Binding a RecG C-terminal domain-containing protein with a nanobody

The target, an ATP-dependent DNA helicase RecG C-terminal domain-containing protein from Eubacteriales: MCEELGTGWDKIVIACEISQLPAPKIELFETSTRVTLYSELPYTNMSPEDKLRACYLHACIKQVQGEQLTNSSLRERFGIKDSSAGSISRLIKDAVRLQLIKPLDPNTAPRYMK

The starting nanobody: EVQLQASGGGLVQAGGSLRLSCAASGSIFGKYVLAWYRQSPGKERELVAKSFGGIPLYADSVKGRFTISNDAAKNTVDLQMNSLKPEDTAVYYCNAVKIRDEDDDDDDENVWGQGTQVTVSS

Here is the predicted structure of the unmutated complex.
């Protein structure tokens, strides 16, 4: 995903993260491409797919920046409080189960990559 | 439980193209992570392409040659395979893994279609 759109797509994803919006969606069809940009939506009202898309794209941006996804970075991305760490831990576990992200090293502080 | 059926395999010369299609028996978009895998004789099944919310993920060996796409009208996930090589010869399988809802007791639903043979001759 990040590789296919180059710097333009990366800028769109970063802009959505800065504004704490749902992550943008790109859909490839046989002869066309659709990009969807979303308006403000509270984390609790996001669908499971919306949350997972944001998680995956956050990991992609971190990889480009030479950094890793953490529970704390993802809470900041969503604009939610430290008390929501449990919800983010569950989201991360599902993203790992679906093989969208993977743990970096089980012997250090939890960190994740694309 | 959704059921998947892969089709479109066949024999093609190197440099040729094929289009695989994975038809689903029920609603799949937004609910499942969809994928194409392949398995050559004597090797483990390997990921070829994955589609999540319209986000394509590809194995390095197929990037730039294969394209995964959704067809909502046909309820299919398609794999366009271009610039085929003999090493692409394998049985291709489509796969759907359910996106977990917090309260869903069926969180581990993982469905496989029957394979379709792709053979690329020199």
């Amino acid at each position: 995903m990040c590789e296919e759109l180059g710097t333009g797509w990366d800028k769109i994803v970063i802009a959505c993260e800065i504004s704490q919006l749902p992550a943008p969606k790109i859909e490839l069809f046989e002869t066309s491409t659709r990009v969807t940009l979303y308006s403000e939506l509270p984390y609790t009202n996001m669908s499971p797919e919306d949350k997972l898309r944001a998680c995956y794209l956050h990991a992609c941006i971190k990889q480009v920046q030479g950094e890793q996804l953490t529970n704390s970075s993802l809470r900041e991305r969503f604009g939610i409080k430290d008390s929501s760490a449990g919800s983010i831990s569950r989201l991360i576990k599902d993203a790992v189960r679906l093989q969208l992200i993977k743990p970096l090293d089980p012997n250090t502080a939890p960190r994740y990559m694309k | 439980e959704v059921q998947l059926q892969a089709s479109g395999g066949g024999l093609v010369q190197a440099g040729g193209s094929l289009r695989l299609s994975c038809a689903a028996s029920g609603s799949i978009f937004g609910k499942y992570v969809l994928a194409w895998y392949r398995q050559s004789p004597g090797k483990e099944r390997e990921l070829v392409a994955k589609s999540f919310g319209g986000i394509p993920l590809y194995a390095d060996s197929v990037k730039g040659r294969f394209t995964i796409s959704n067809d909502a009208a046909k309820n299919t996930v398609d794999l366009q395979m271009n610039s085929l090589k003999p090493e692409d010869t394998a049985v291709y399988y489509c796969n759907a893994v359910k996106i977990r809802d917090e309260d869903d007791d069926d969180d581990d639903e993982n469905v496989w279609g029957q394979g379709t043979q792709v053979t690329v001759s020199s």

The site is largely helical, spanning target Pro48 to Leu57 and Ser87 to Leu98, with loop residues Glu3, Gln99 and Leu100 alongside. Numbering is sequential along each chain. All structures and outcomes here are computed predictions, untested by experiment. Each variant edits the best nanobody so far, called the incumbent, and is compared with it.

1. V33P replaces a CDR1 valine that rests against target Leu98. With this edit, predicted binding comes out far weaker than for the incumbent. No reliable pose emerges. Proline lacks a backbone NH and may distort the segment that presents this contact.

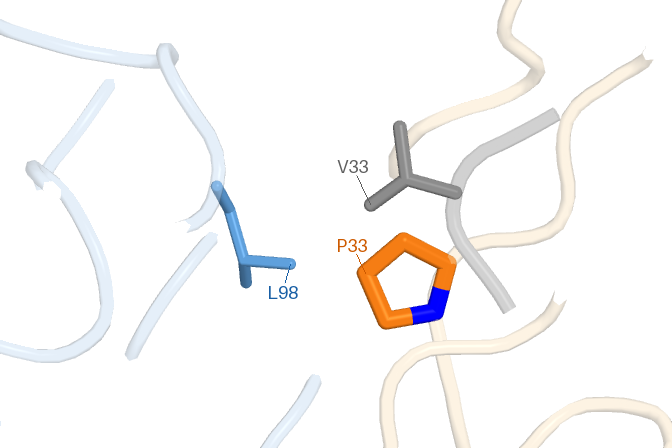
V33P beside target Leu98, with the old side chain gray, the new one orange and target residues blue. These views use one predicted model apiece and draw its polar contacts as dashes; the text follows the consensus of the predictions, so the two can differ.

2. G53I adds a branched side chain in CDR2, where glycine's backbone hydrogen-bonds to target Glu49. The modelled complex is probably looser than the incumbent's. Isoleucine touches target Glu49 and Arg53, but the hydrogen bond disappears and binder Phe52 and Ile55 lose contacts, suggesting crowding.

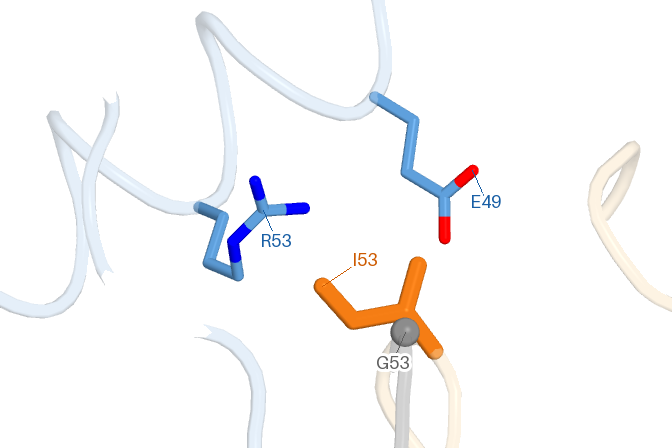
G53I with target Glu49 and Arg53.

3. L57R changes a CDR2 leucine lying against target Tyr56. Taken on its own, it appears neutral for predicted binding, and the incumbent stays. Arginine keeps that contact and hydrogen-bonds to the backbone of target Gln99 and Leu100. Loss of the binder's Gly53 hydrogen bond may offset the gain.

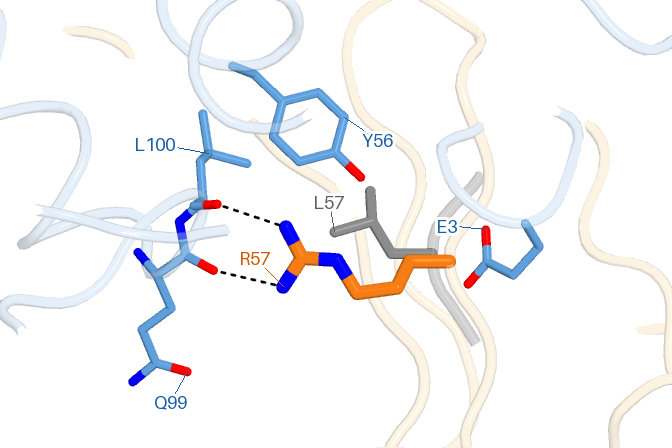
L57R with target Glu3, Tyr56, Gln99 and Leu100.

4. G30S/K50D alters a CDR1 glycine that grazes target Glu49 and a CDR2 lysine that hydrogen-bonds to the backbone of target Leu98. Predicted binding comes out far weaker, with no dependable pose. Aspartate cannot replace lysine as a donor to a carbonyl, a plausible cause, though the two edits are not separated.

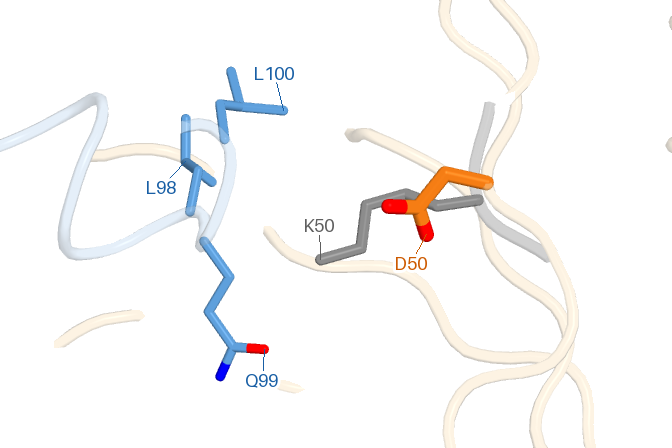
K50D laid onto the incumbent's pose, with target Leu98, Gln99 and Leu100.

5. K98R exchanges basic residues in CDR3, where the backbone hydrogen-bonds to target Arg97. The modelled complex is probably tighter, and this variant becomes the incumbent. The bond persists, while binder Phe52 trades target Glu49 for Tyr56 and binder Pro56 leaves target Leu28. Arginine adds no contact itself, so any benefit seems indirect.

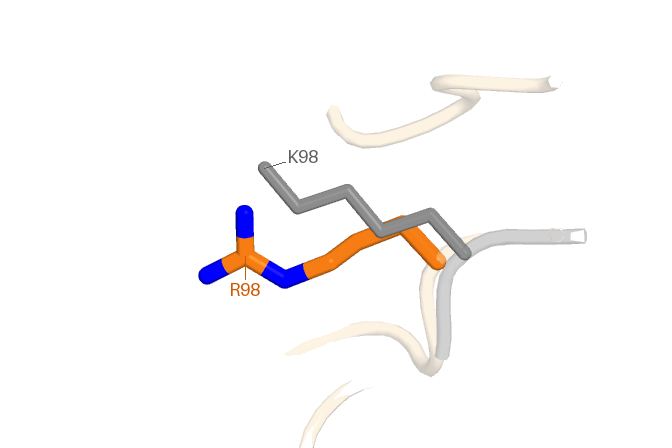
K98R, with no target residue near enough to draw.

6. G30A/I55V changes a glycine whose backbone now bonds to target Glu49 and shortens a CDR2 isoleucine touching target Met1, Arg53, Tyr56 and Leu57. Together, the edits appear to disfavor predicted binding strongly. The model finds no convincing pose. Reduced nonpolar coverage or lost glycine flexibility could be responsible.

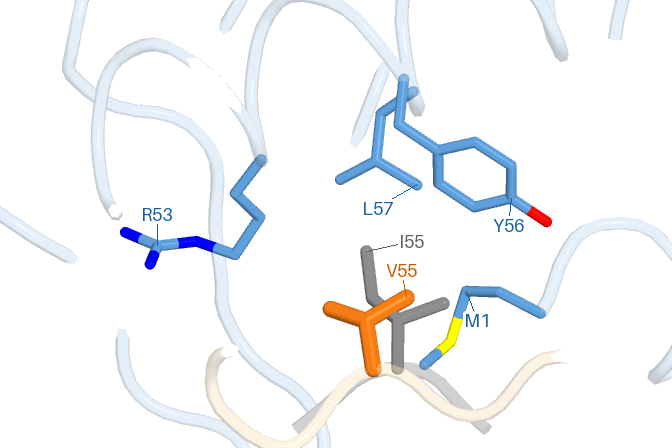
I55V with target Met1, Arg53, Tyr56 and Leu57.

7. I99F enlarges a CDR3 residue nestled against target Pro48, Glu49 and Leu52. With it, predicted binding comes out far weaker. The ring reaches target Leu98 but gives up Pro48, and binder Ile55 loses target Leu57. This patch seems to suit a branched aliphatic shape better than a flat ring.

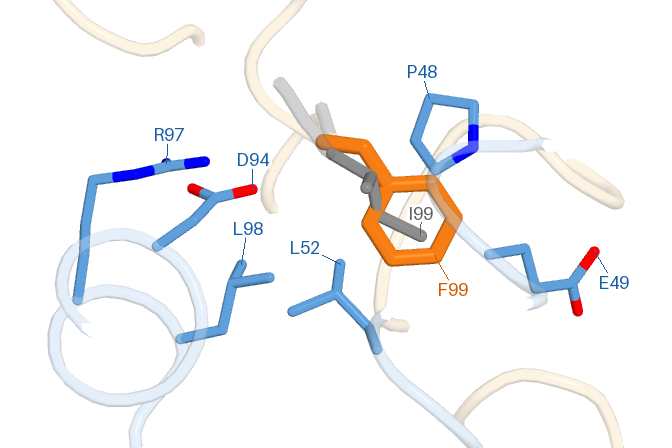
I99F with target Pro48, Glu49, Leu52, Asp94, Arg97 and Leu98.

8. R98S shortens the newly introduced arginine, whose backbone bonds to target Arg97. The modelled complex is probably looser. That bond survives, and binder Asp108 gains a salt bridge to target Arg97, but binder Phe52 and Arg100 lose packing. The arginine at 98 may help position these other residues.

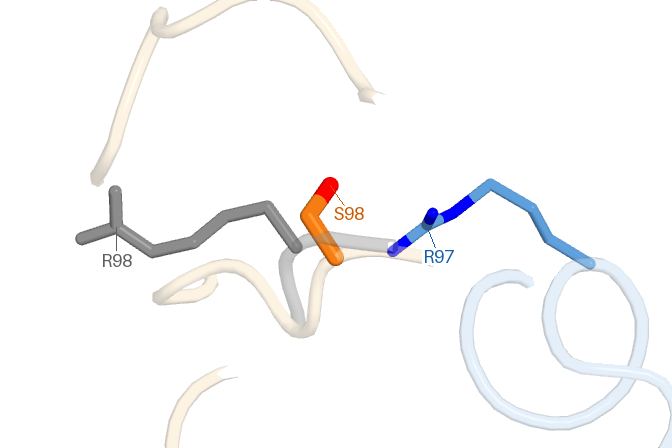
R98S with target Arg97.

9. L57F puts a ring in place of the leucine against target Tyr56. Taken on its own, it appears to disfavor predicted binding. Phenylalanine adds target Leu100, but binder Phe52 leaves target Tyr56, Ile55 leaves target Leu57, and Gly53 loses its hydrogen bond. The rigid ring may displace its neighbors, without arginine's compensating polar reach.

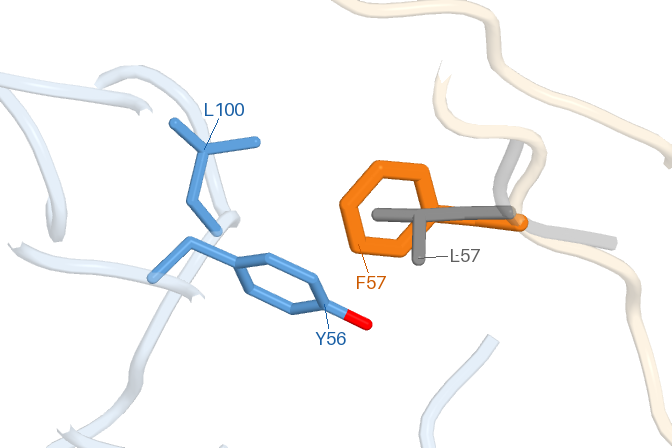
L57F with target Tyr56 and Leu100.

10. F52L/V97I changes the CDR2 phenylalanine covering target Leu52, Tyr56 and Leu100, and a CDR3 valine touching target Leu98. Predicted binding comes out weaker. The new leucine contacts target Arg53 instead of Tyr56, while isoleucine keeps valine's partner. Lost aromatic packing is a possible cause, although neither edit is tested alone.

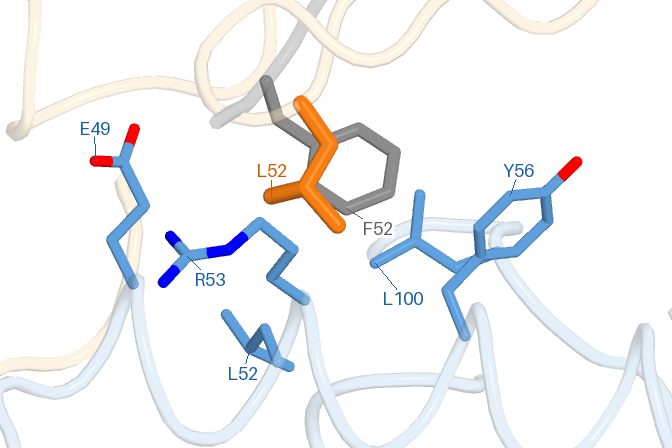
F52L with target Glu49, Leu52, Arg53, Tyr56 and Leu100.

11. E102D/D105P shortens a CDR3 glutamate salt-bridged to target Lys51 and replaces an aspartate with no lasting target contact. The modelled complex is probably tighter, and both edits enter the incumbent. Asp102 hydrogen-bonds to target Ser87 and forms a salt bridge with target Arg90, which Pro105 only brushes. The shorter acid may fit better, proline may stiffen the loop, or both may contribute.

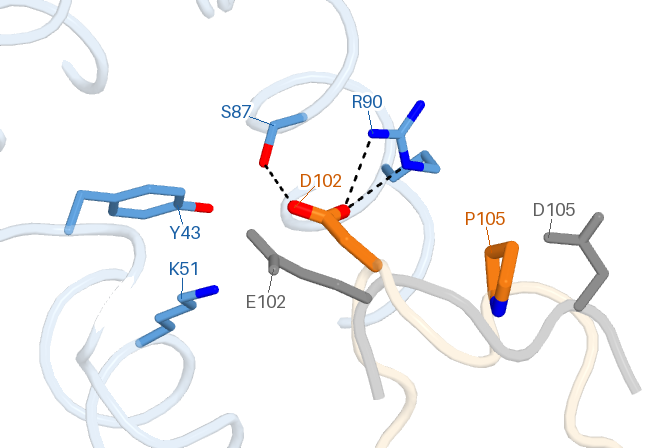
E102D/D105P with target Tyr43, Lys51, Ser87 and Arg90.

12. K50I/P105Y replaces the lysine bonded to the backbone of target Leu98 and the proline skimming target Arg90. Together, they appear to disfavor predicted binding strongly. Isoleucine meets target Leu98 and Leu100, and tyrosine lies against Arg90, but the pose shifts and binder Phe52 and Ile55 leave target Tyr56. As in variant 4, removal of the lysine is suspect but not isolated.

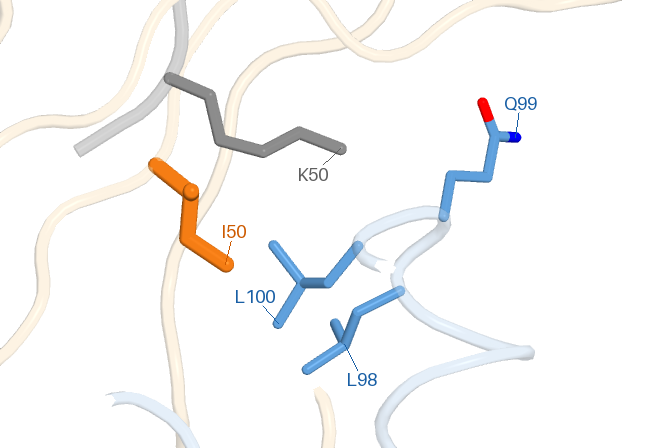
K50I with target Leu98, Gln99 and Leu100.

13. G53F places a ring on the glycine whose backbone bonds to target Glu49. With it, predicted binding comes out far weaker. The bond gives way to simple packing, and binder Phe52, Ile55 and Ile99 each lose a nonpolar contact. Bulk here probably pries the surfaces apart.

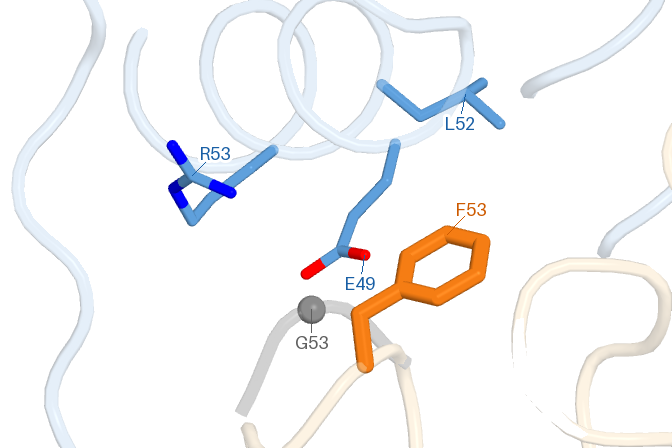
G53F with target Glu49, Leu52 and Arg53.

14. P56N replaces a CDR2 proline that only grazes target Met1. The modelled complex is probably tighter, making this the incumbent. Asparagine merely brushes target Glu3, but binder Gly30 regains its backbone hydrogen bond to target Glu49. Releasing proline's constraint may let the loops settle.

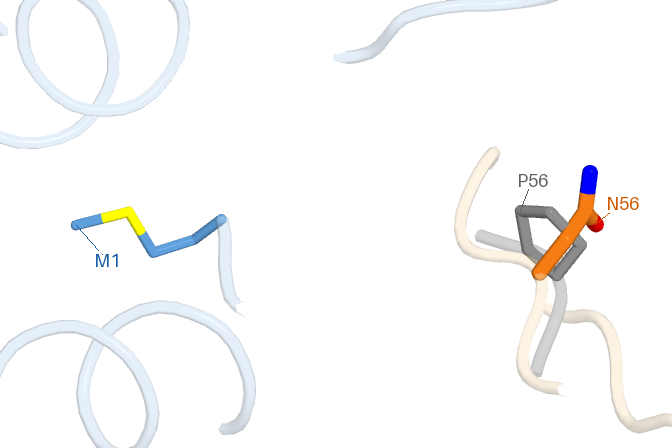
P56N with target Met1.

15. R100Y replaces a CDR3 arginine that engages target Asp94 through a salt bridge and a backbone hydrogen bond, while lying against the like-charged target Arg97. Taken on its own, it appears neutral for predicted binding and is not kept. Tyrosine preserves the backbone bond and packs against target Arg90 and Asp94. New packing and relief from repulsion may balance the lost salt bridge.

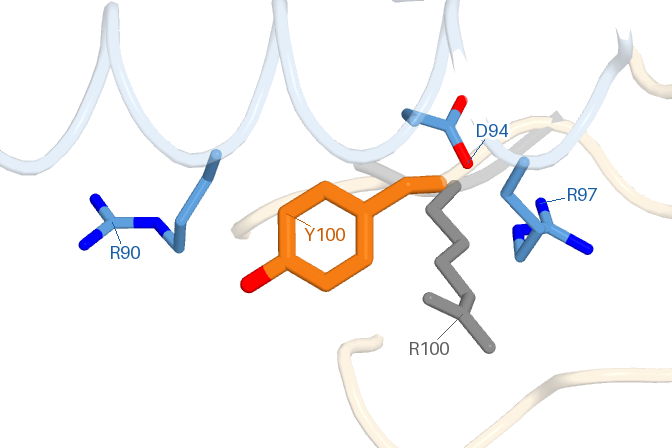
R100Y with target Arg90, Asp94 and Arg97.

16. G53W installs the largest side chain at the glycine bonded to target Glu49. Predicted binding comes out far weaker. Tryptophan touches Glu49, but the backbone bonds from binder positions 30 and 53 both vanish, and Ile55 and Ile99 lose contacts. Crowding again seems likely.

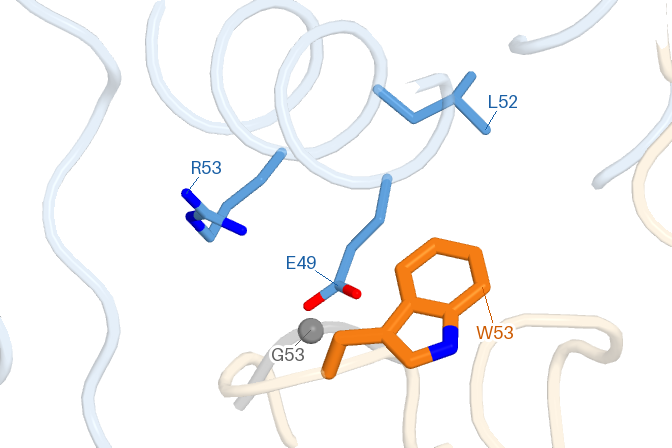
G53W with target Glu49, Leu52 and Arg53.

17. G53W/R100S combines that replacement of the Glu49-bonded glycine with shortening of the arginine paired with target Asp94. The modelled complex is probably far looser. In a shifted pose, tryptophan touches target Glu49, Leu52, Leu98 and Leu100 and bonds to Arg53 through its backbone. Serine only skims target Arg97, and binder Gly30 and Lys50 lose their hydrogen bonds. The new packing apparently cannot replace these anchors.

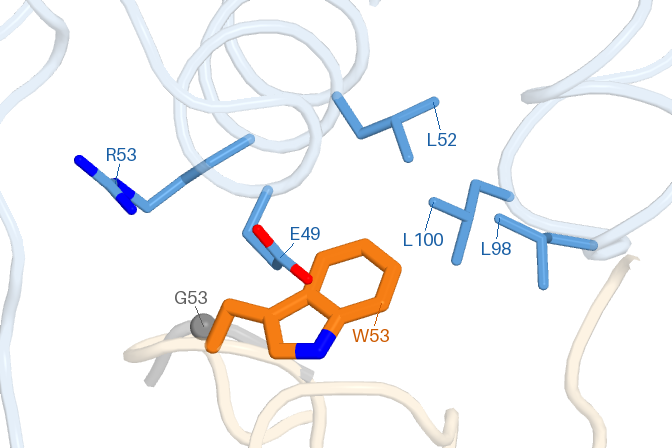
G53W with target Glu49, Leu52, Arg53, Leu98 and Leu100.

18. G30K/D102P changes the CDR1 glycine bonded to target Glu49 and the aspartate engaging target Ser87 and Arg90. Together, they appear neutral for predicted binding, and the incumbent stays. Lysine rests against Glu49, while proline packs against target Lys51, Arg90 and Leu91 and keeps a backbone bond to Arg90. Binder Asp103 picks up target Lys51 and Ser87, perhaps standing in for the missing acid.

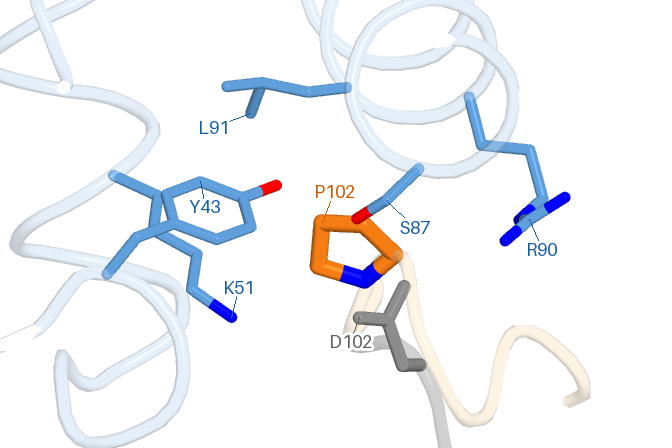
D102P with target Tyr43, Lys51, Ser87, Arg90 and Leu91.

The best design overall is variant 14, carrying P56N/K98R/E102D/D105P. It has a confidently modelled interface and is predicted to bind far better than the starting nanobody.

Its sequence: EVQLQASGGGLVQAGGSLRLSCAASGSIFGKYVLAWYRQSPGKERELVAKSFGGINLYADSVKGRFTISNDAAKNTVDLQMNSLKPEDTAVYYCNAVRIRDDDDPDDDENVWGQGTQVTVSS

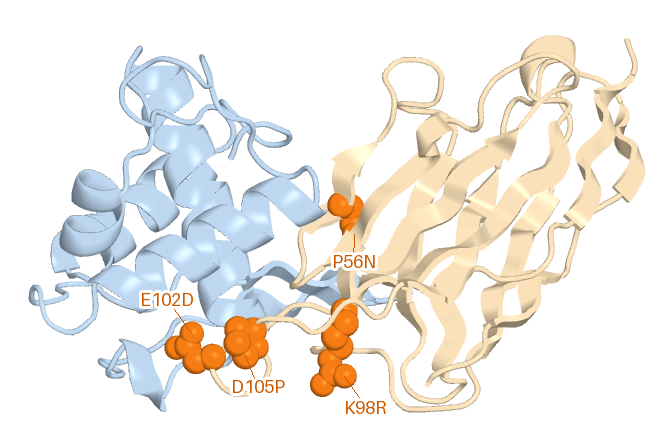
The final complex, with the target pale blue, the binder pale orange and side chains that differ from the start as orange spheres.

The predictions favor a close-fitting nonpolar center. Binder Phe52 covers target Leu52, Tyr56 and Leu100, binder Ile55 and Leu57 also meet Tyr56, and binder Val33 and Val97 rest on target Leu98. Binder Ile99 supplies a branched side chain against target Pro48 and Leu52.

Around this center, they favor polar anchors: glycine at binder position 53 for a backbone bond to target Glu49, Lys50 as a donor to the backbone of target Leu98, and a CDR3 acid near target Ser87 and Arg90. Arginine at 98 and asparagine at 56 seem to help indirectly. Position 100 accepts arginine or tyrosine, both keeping the backbone bond to target Asp94, and position 57 accepts leucine or arginine.

They argue against bulk at binder position 53, proline at 33, phenylalanine at 57 or 99, and serine at 98. Replacing Lys50, Phe52 or Ile55 also looks risky, though that evidence comes only from paired edits.